# Designing a minibinder for a winged helix-turn-helix protein

The target was a winged helix-turn-helix domain-containing protein from Limnohabitans curvus.

Target sequence: MTDYMKANRSTETGIEQVRAALERGERLTPLDALNRFGLWSLASAIHALRKQGMAIDAELIDVGTRNGGSARVAQYCMASVNARDA

Starting binder: SELDELSKGIKRARRDKSIQNLIIAMVLIADYYVEAGVDDVRKIKRLLKLRKRGAKVAKKYAKDPKKKKYFRQGLKTVRKLIKKLLKKAKKKNQ

Predicted structure:
């Protein structure tokens, strides 16, 4: 259960977890994917899911980093979720 | 800038925890560039140079064998994202 174990999960398992979370209406950032699913690149998973036909939107947001700064990252959700919340 | 902060982190990272945080920061920046559609070749090439410097730091100072594999996976992910960025920037600049 240490930090280094989170990213050893298979990419297929991580992509399926991303798909399920998005289908539940969740909004995901790359840090969410790393911490919850052990997936290094959310953008890569999103690319694969878009190729499968999922309509996924991205919104750029600021998040804090461990070194005290902030970073701009993409927050992803199903297009239907984003349209409903607009 | 995010690349300036990354450069500072590379200069400081000497232990497994700080190396891990450095690689996570690189992935976050690369993911952001991909989704934001960054096509500034100089910015992308700077990220590539920083990734190469960070990889040398990880090779030199990482101690835990399990973390070394984890770091290699993260650095490989950054490289793949940078390749994607460079391909898109080349197509757009033609």
């Amino acid at each position: 259960m240490t930090d280094y174990m989170k990213a050893n999960r298979s990419t297929e398992t991580g992509i399926e977890q991303v798909r399920a979370a998005l289908e539940r209406g969740e909004r995901l950032t790359p840090l969410d994917a790393l911490n919850r699913f052990g997936l290094w690149s959310l953008a890569s998973a999103i690319h694969a899911l878009r190729k499968q036909g999922m309509a996924i939107d991205a919104e750029l947001i600021d998040v804090g980093t461990r070194n005290g700064g902030s970073a701009r990252v993409a927050q992803y959700c199903m297009a239907s979720v984003n349209a409903r919340d607009a | 800038s995010e690349l300036d902060e990354l450069s500072k982190g590379i200069k400081r990272a000497r232990r497994d925890k700080s190396i891990q945080n450095l690689i996570i920061a690189m992935v976050l920046i690369a993911d952001y560039y991909v989704e934001a559609g960054v096509d500034d070749v100089r910015k992308i090439k700077r990220l590539l140079k920083l990734r190469k410097r960070g990889a040398k730091v990880a090779k030199k100072y990482a101690k835990d064998p399990k973390k070394k594999k984890y770091f290699r996976q993260g650095l490989k992910t950054v490289r793949k994202l940078i390749k994607k960025l460079l391909k898109k920037a080349k197509k757009k600049n033609q």

All structures and binding outcomes described here were predicted by computer, not measured.

## Around target W40

Trial 1 introduced N21Y/Q73G into the starting binder, the first working design. Binder N21 had grazed target R66, and Q73 had grazed target A7, N8 and W40. The mutations made the predicted interaction neither stronger nor weaker and were not kept. Y21 found no lasting partner and G73 stayed near target N8 and W40, suggesting that neither original side chain contributed much.

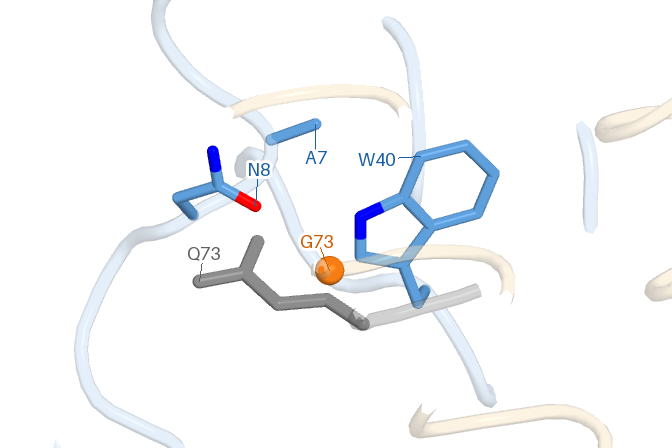
Q73G beside target A7, N8 and W40, with the old side chain gray, the new residue orange and the target blue. Dashes in these pictures mark polar contacts in a single prediction; the text follows the consensus of the predictions, so the two can differ.

Trial 2 tested D64N/Q73E/K84L. Binder D64 lay in a loop without stable target contact, while Q73 and K84, on helix 4, brushed the target's W40 region and H47 respectively. Predicted recognition was about equal to that of the working design, which stayed in place. E73 still skimmed target W40, and neither N64 nor L84 engaged the target, so these charge changes were probably too peripheral to matter.

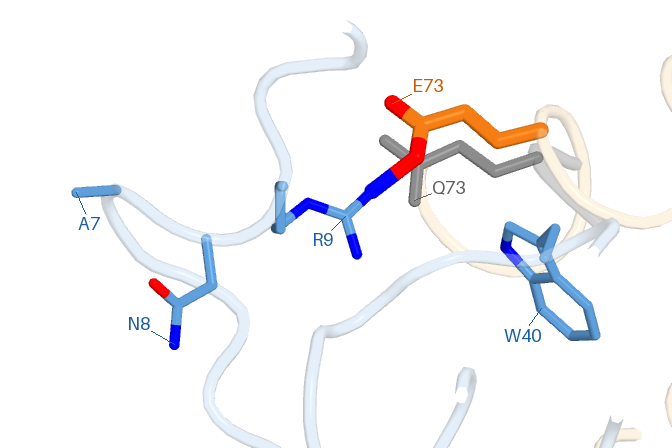
Q73E with target A7, N8, R9 and W40.

## Helix 2 against the target's helices and strands

Trial 3 combined Q20N/V34L/E35H. Binder Q20 and V34 had lightly touched target Y4 and A43 respectively. E35 had formed a salt bridge with target R50, rested against A58, A74 and Y76, and hydrogen-bonded to Y76. The variant was a weaker predicted hit than the working design and could not be placed reliably on the target. Losing the carboxylate opposite R50 was a plausible cause, though it was not isolated.

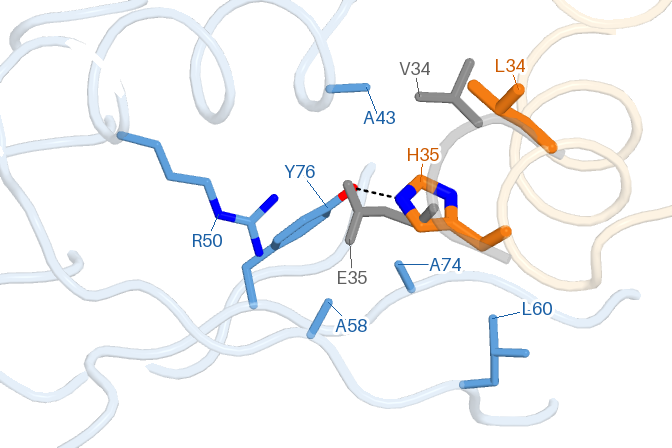
E35H and V34L with target A43, R50, A58, A74 and Y76.

Trial 4 made K17I/E35D/G74F. Binder K17 had sat near the like charge of target R66, E35 had paired with target R50, and G74 had grazed target W40. Relative to the working design, the predicted interaction became far weaker, with no dependable binding mode. Aspartate kept the charge but may have been too short, or phenylalanine may have crowded W40.

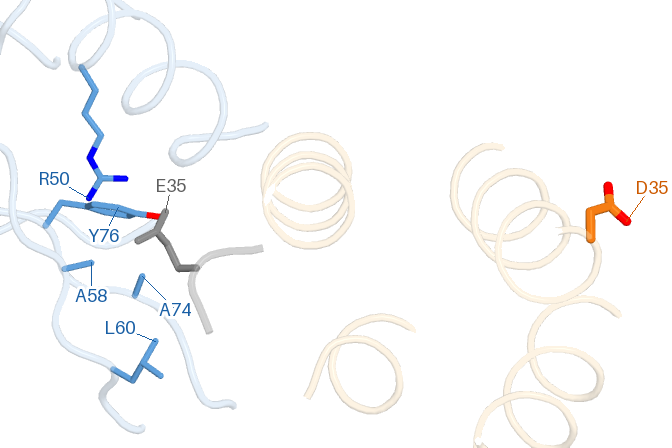
E35D overlaid on the working design's pose, with target R50, A58, A74 and Y76.

Trial 5 introduced S18A/D31Q/Y70M. Binder S18 had no stable partner, and Y70 had leaned on target Y4, A7 and W40. D31 had contacted target P30 and A43 and hydrogen-bonded to S41 and the L42 backbone. Predicted recognition was poorer than in the working design. The geometry of the complex was uncertain, so contacts could not show which mutation was responsible.

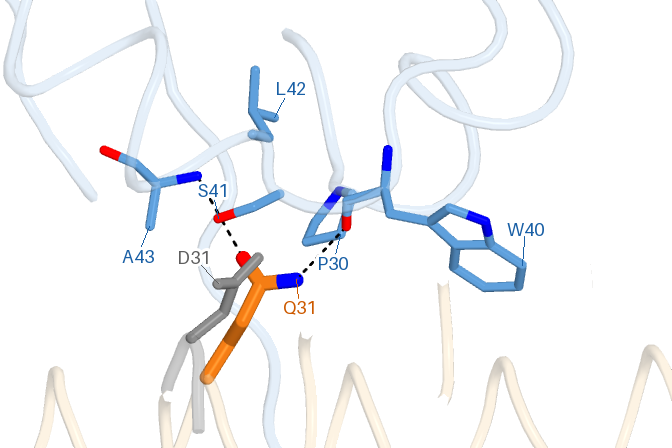
D31Q with target P30, W40, S41, L42 and A43.

Trial 6 tested L28K/Y32F/K84I. Binder L28 had nestled against target P30 and V73, Y32 had lain against target L60 and R72, and K84 had brushed target H47. This binder was a far weaker predicted hit than the working design and had no well-defined placement. Putting lysine into a nonpolar patch was probably costly, although the loss of the tyrosine hydroxyl could also have contributed.

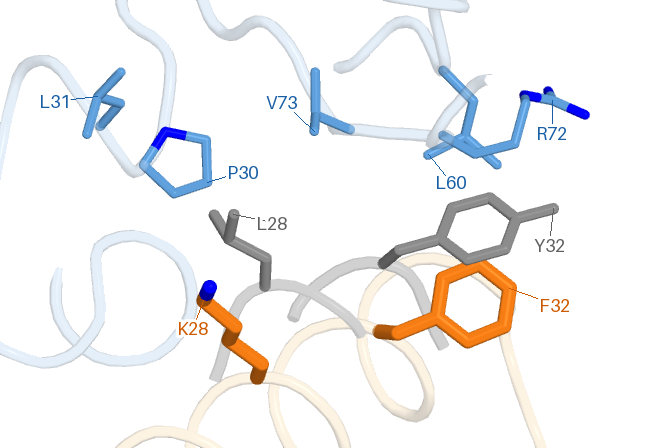
Y32F and L28K with target P30, L31, L60, R72 and V73.

Trial 7 combined S7D/Q20E/D31Q. Binder S7, on helix 1, had no lasting contact, Q20 had grazed target Y4, and D31 had hydrogen-bonded to target S41 and L42. The mutations made the predicted interaction far stronger, and the variant became the working design.

Binder Q31 hydrogen-bonded to the backbone of target W40, L42 and A43 while fitting against P30, S41 and A43. Binder L28 also gained contact with target L31, whereas D7 and E20 had no steady partners. Glutamine is longer than aspartate and both donates and accepts hydrogen bonds, which probably suited the backbone where this target loop entered a helix. Yet D31Q had also appeared in trial 5, so the accompanying mutations mattered, and keeping binder Y70 may have been important.

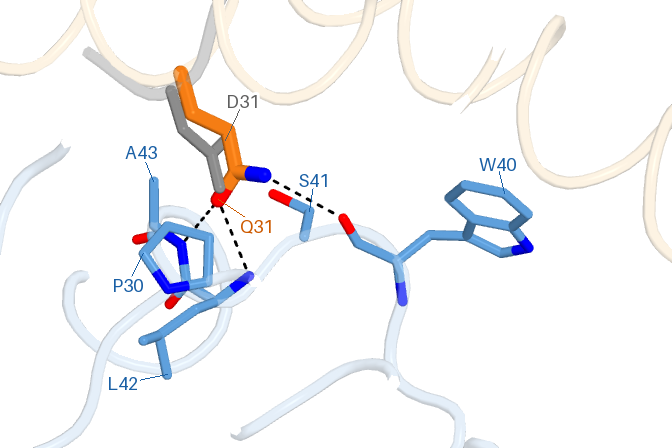
D31Q among target P30, W40, S41, L42 and A43.

## The target's loops and their neighbors

Trial 8 made K17Y/Q73K. In the new working design, binder K17 had no stable contact and Q73 only skimmed target W40. Predicted recognition was far poorer in the variant, and no trustworthy arrangement emerged. A positive charge at position 73 may have been unwelcome, but the contacts did not explain so large a loss.

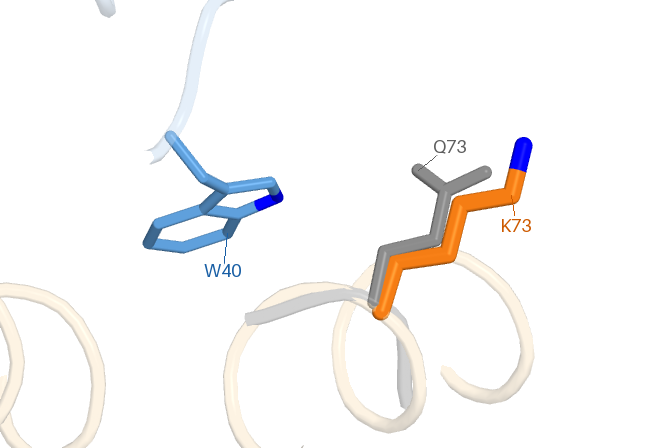
Q73K overlaid on the working design's pose, beside target W40.

Trial 9 introduced L28E/E35D/Y70F. Binder L28 had contacted target P30, L31 and V73, and E35 had hydrogen-bonded to target Y76. Y70 had rested on target L34 and W40, with a backbone hydrogen bond to W40. The variant was a far weaker predicted hit than the working design, and its position was unresolved. A charge in the nonpolar patch, a shorter acid and a missing hydroxyl were all possible causes.

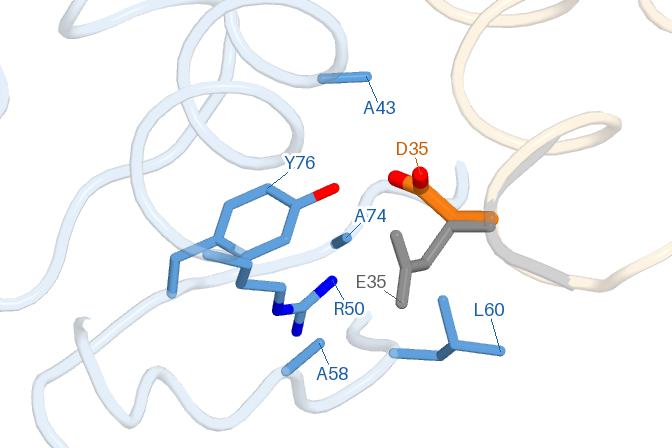
E35D overlaid on the working design's pose, with target R50, A58, A74 and Y76.

Trial 10 tested N21Y/I23V. Binder N21 had brushed target R66, and I23 had pressed against target W40. The predicted interaction was about as strong as before, so the working design was unchanged. Y21 now lay against R66, and V23 still reached W40, suggesting that a smaller branched side chain sufficed there.

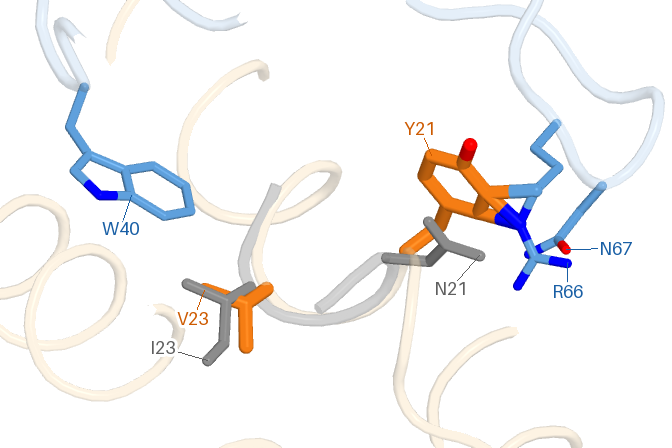
N21Y and I23V with target W40, R66 and N67.

Trial 11 combined E5K/Y70L/L81A. Binder E5 had no steady partner, Y70 had engaged target L34 and W40, and L81 had grazed target S41 and S44. Predicted recognition was far poorer than in the working design. L70 contacted target Y4 and M5 instead, K5 grazed target G69, and A81 held no contact. Binder E20 gained a hydrogen bond to target Y4, but L28 lost target L31 and Q31 lost its packing against target A43. The aromatic ring at 70 may have helped seat the binder around W40.

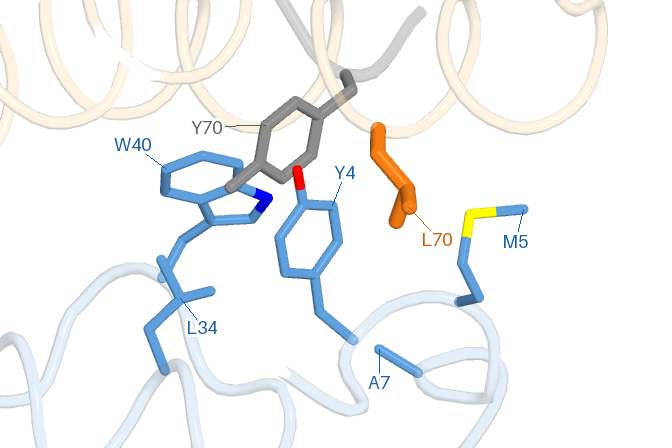
Y70L with target Y4, M5, A7, L34 and W40.

## The surface from target P30 to Y76

Trial 12 made Y32F/E35Q. Binder Y32 had lain against target L60 and R72, and E35 against target A58, A74 and Y76. This binder was a far weaker predicted hit than the working design and could not be positioned with confidence. Both mutations roughly preserved shape, which pointed to a role for the glutamate's charge, the tyrosine's hydroxyl or both.

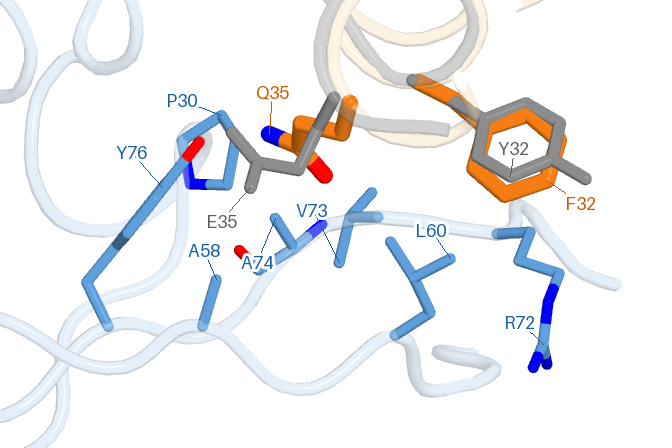
E35Q and Y32F overlaid on the working design's pose, with target A58, L60, R72, A74 and Y76.

Trial 13 introduced R12V/E35M. Binder R12 had only skimmed target N67, whereas E35 had hydrogen-bonded to target Y76. Relative to the working design, the predicted interaction was far weaker, with no reliable bound structure. Methionine offered length without a carboxylate, consistent with a need for glutamate's polar end near target R50 and Y76.

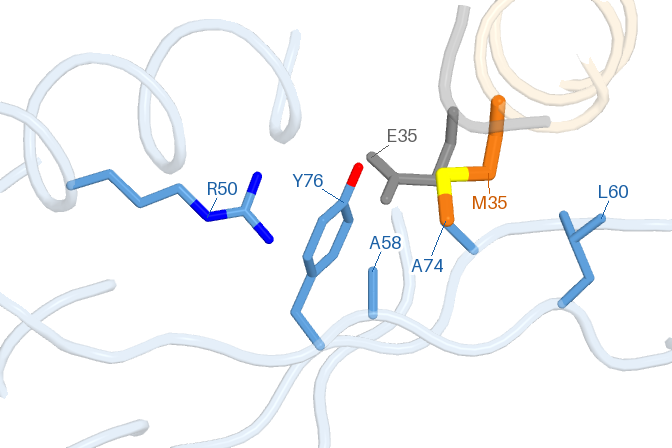
E35M with target R50, A58, L60, A74 and Y76.

Trial 14 tested R12Q/L28I. Binder R12 had grazed target N67, and L28 had fitted against target P30, L31 and V73. Predicted recognition was poorer than in the working design. Q12 had no lasting contact, and I28 only brushed P30 and V73. Isoleucine is also hydrophobic but branches nearer the backbone, so this patch apparently favored leucine's shape.

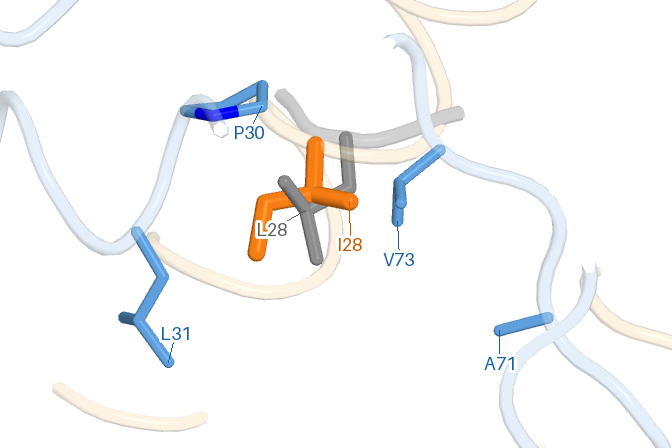
L28I with target P30, L31, A71 and V73.

Trial 15 combined Q31W/Q73N. Binder Q31 had hydrogen-bonded to the backbone of target W40, L42 and A43, and Q73 had lightly touched W40. The variant was a far weaker predicted hit than the working design, and its binding mode was uncertain. Tryptophan was probably too bulky and unable to reproduce the amide's hydrogen bonds.

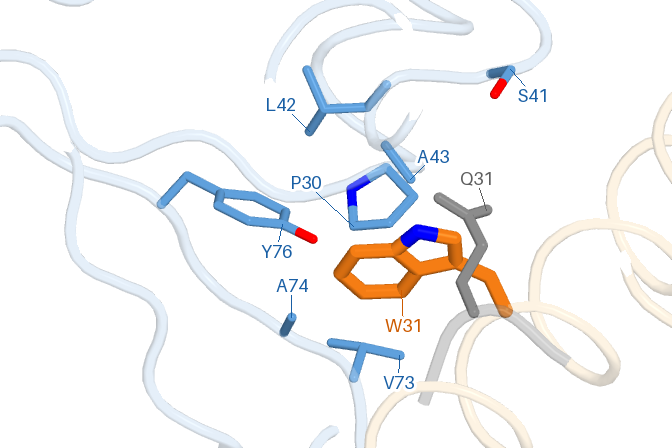
Q31W with target P30, S41, L42, A43 and Y76.

Trial 16 made N21D/V27P/L28K. Binder N21 had grazed target R66, V27 had rested on target W40, and L28 had covered target P30, L31 and V73. The mutations made the predicted interaction far weaker than the working design's and left no credible placement. Proline may have distorted helix 2, and lysine again brought charge to a nonpolar surface.

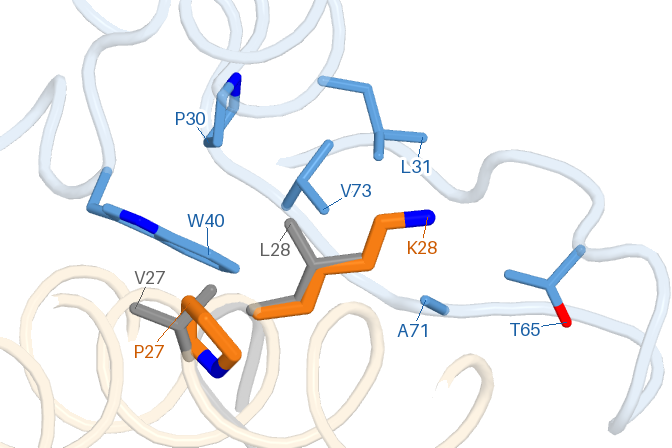
L28K and V27P overlaid on the working design's pose, with target P30, L31, W40 and V73.

Trial 17 introduced Q31D/T77E. Binder Q31 had bonded to the target backbone around L42, and T77 had sat against target W40 and S41. Predicted recognition was poorer than in the working design. E77 kept those contacts, but D31 hydrogen-bonded to target A43 and Y76, giving up the W40 and L42 backbone. Binder L28 also lost target L31. This supported glutamine at 31, although a cost from T77E could not be excluded.

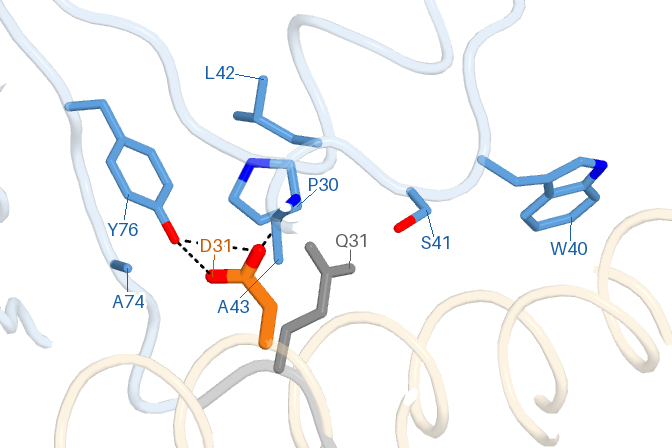
Q31D with target P30, W40, L42, A43 and Y76.

## Target R66 and the binder's outlying positions

Trial 18 tested K17Y/Q73A. Binder K17 had lacked a stable partner, and Q73 had grazed target W40. This binder was a stronger predicted hit and became the working design. Y17 lay against target R66 and made a backbone hydrogen bond with it, binder N21 gained a hydrogen bond to R66, and A73 skimmed target N8 and W40. Replacing a positive side chain with an aromatic one probably suited the arginine. Trial 8 differed only in having lysine at 73, so alongside Y17, alanine was strongly preferred to lysine there.

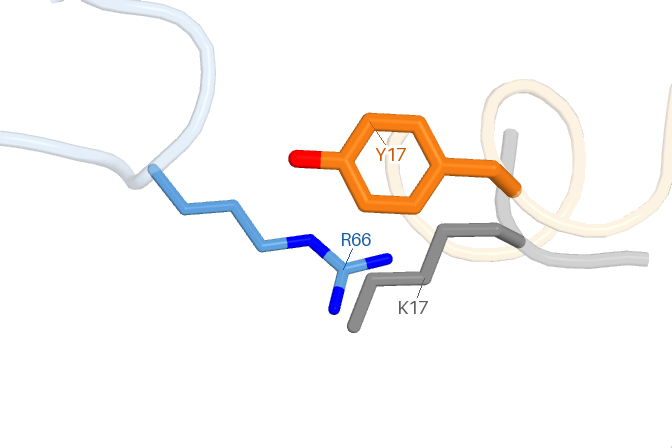
K17Y beside target R66.

Trial 19 combined M26L/R51Q/R79K, on binder helices 2, 3 and 4 respectively. None of the old residues had steadily touched the target. The mutations made the predicted interaction stronger than the working design's and were kept. The new residues had no stable target contacts either, so contacts did not explain the gain. An indirect effect on the binder's fold or charge was possible.

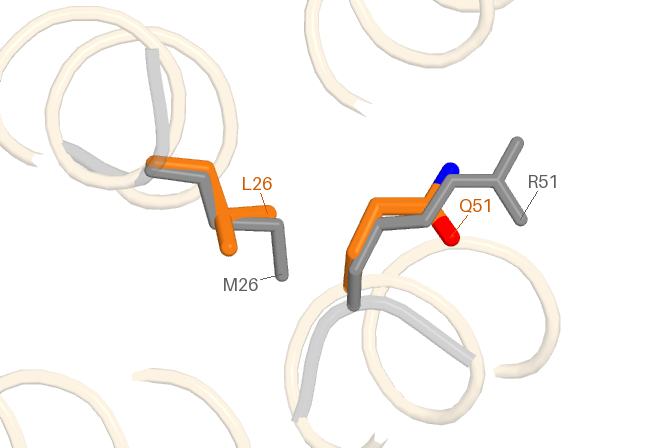
M26L and R51Q, with no target residue near enough to be drawn.

## The whole interface

The design from trial 19 was the best overall and was predicted to bind far better than the start. It carried S7D/K17Y/Q20E/M26L/D31Q/R51Q/Q73A/R79K.

Final binder: SELDELDKGIKRARRDYSIENLIIALVLIAQYYVEAGVDDVRKIKRLLKLQKRGAKVAKKYAKDPKKKKYFRAGLKTVKKLIKKLLKKAKKKNQ

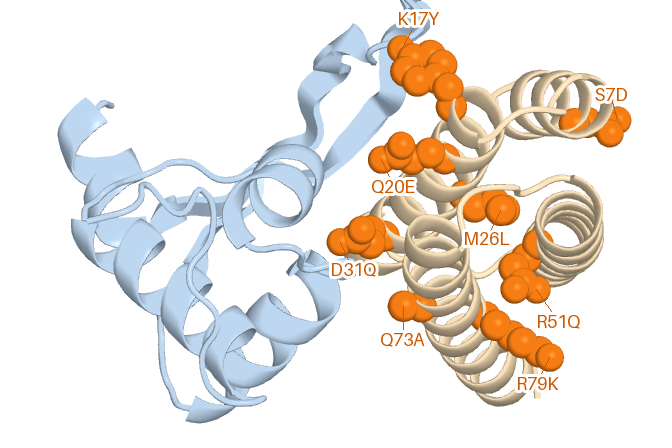
The final complex, with the target pale blue, the binder pale orange and side chains that differ from the start as orange spheres.

The predictions favored an interface carried by binder helix 2 and supported by helix 4. Target W40 was best surrounded by the binder's nonpolar I23, I24 and V27, together with T77 and an aromatic Y70. Further along helix 2, the preferred residues were leucine at 28 for target P30, L31 and V73, glutamine at 31 for the target backbone around L42, tyrosine at 32 for target L60 and R72, and glutamate at 35 for target R50 and Y76. Target R66 was suited by aromatic, polar and acidic neighbors: binder Y17, N21 and E20, the last forming a salt bridge with it in the final design.

The predictions disfavored variants with charge or altered branching at binder position 28, tryptophan at 31, proline at 27, lysine at 73, or any tested replacement of Y32, E35 or Y70. Because those mutations came in combinations, the advice was firmest where different substitutions agreed, as in keeping L28, E35 and Y70.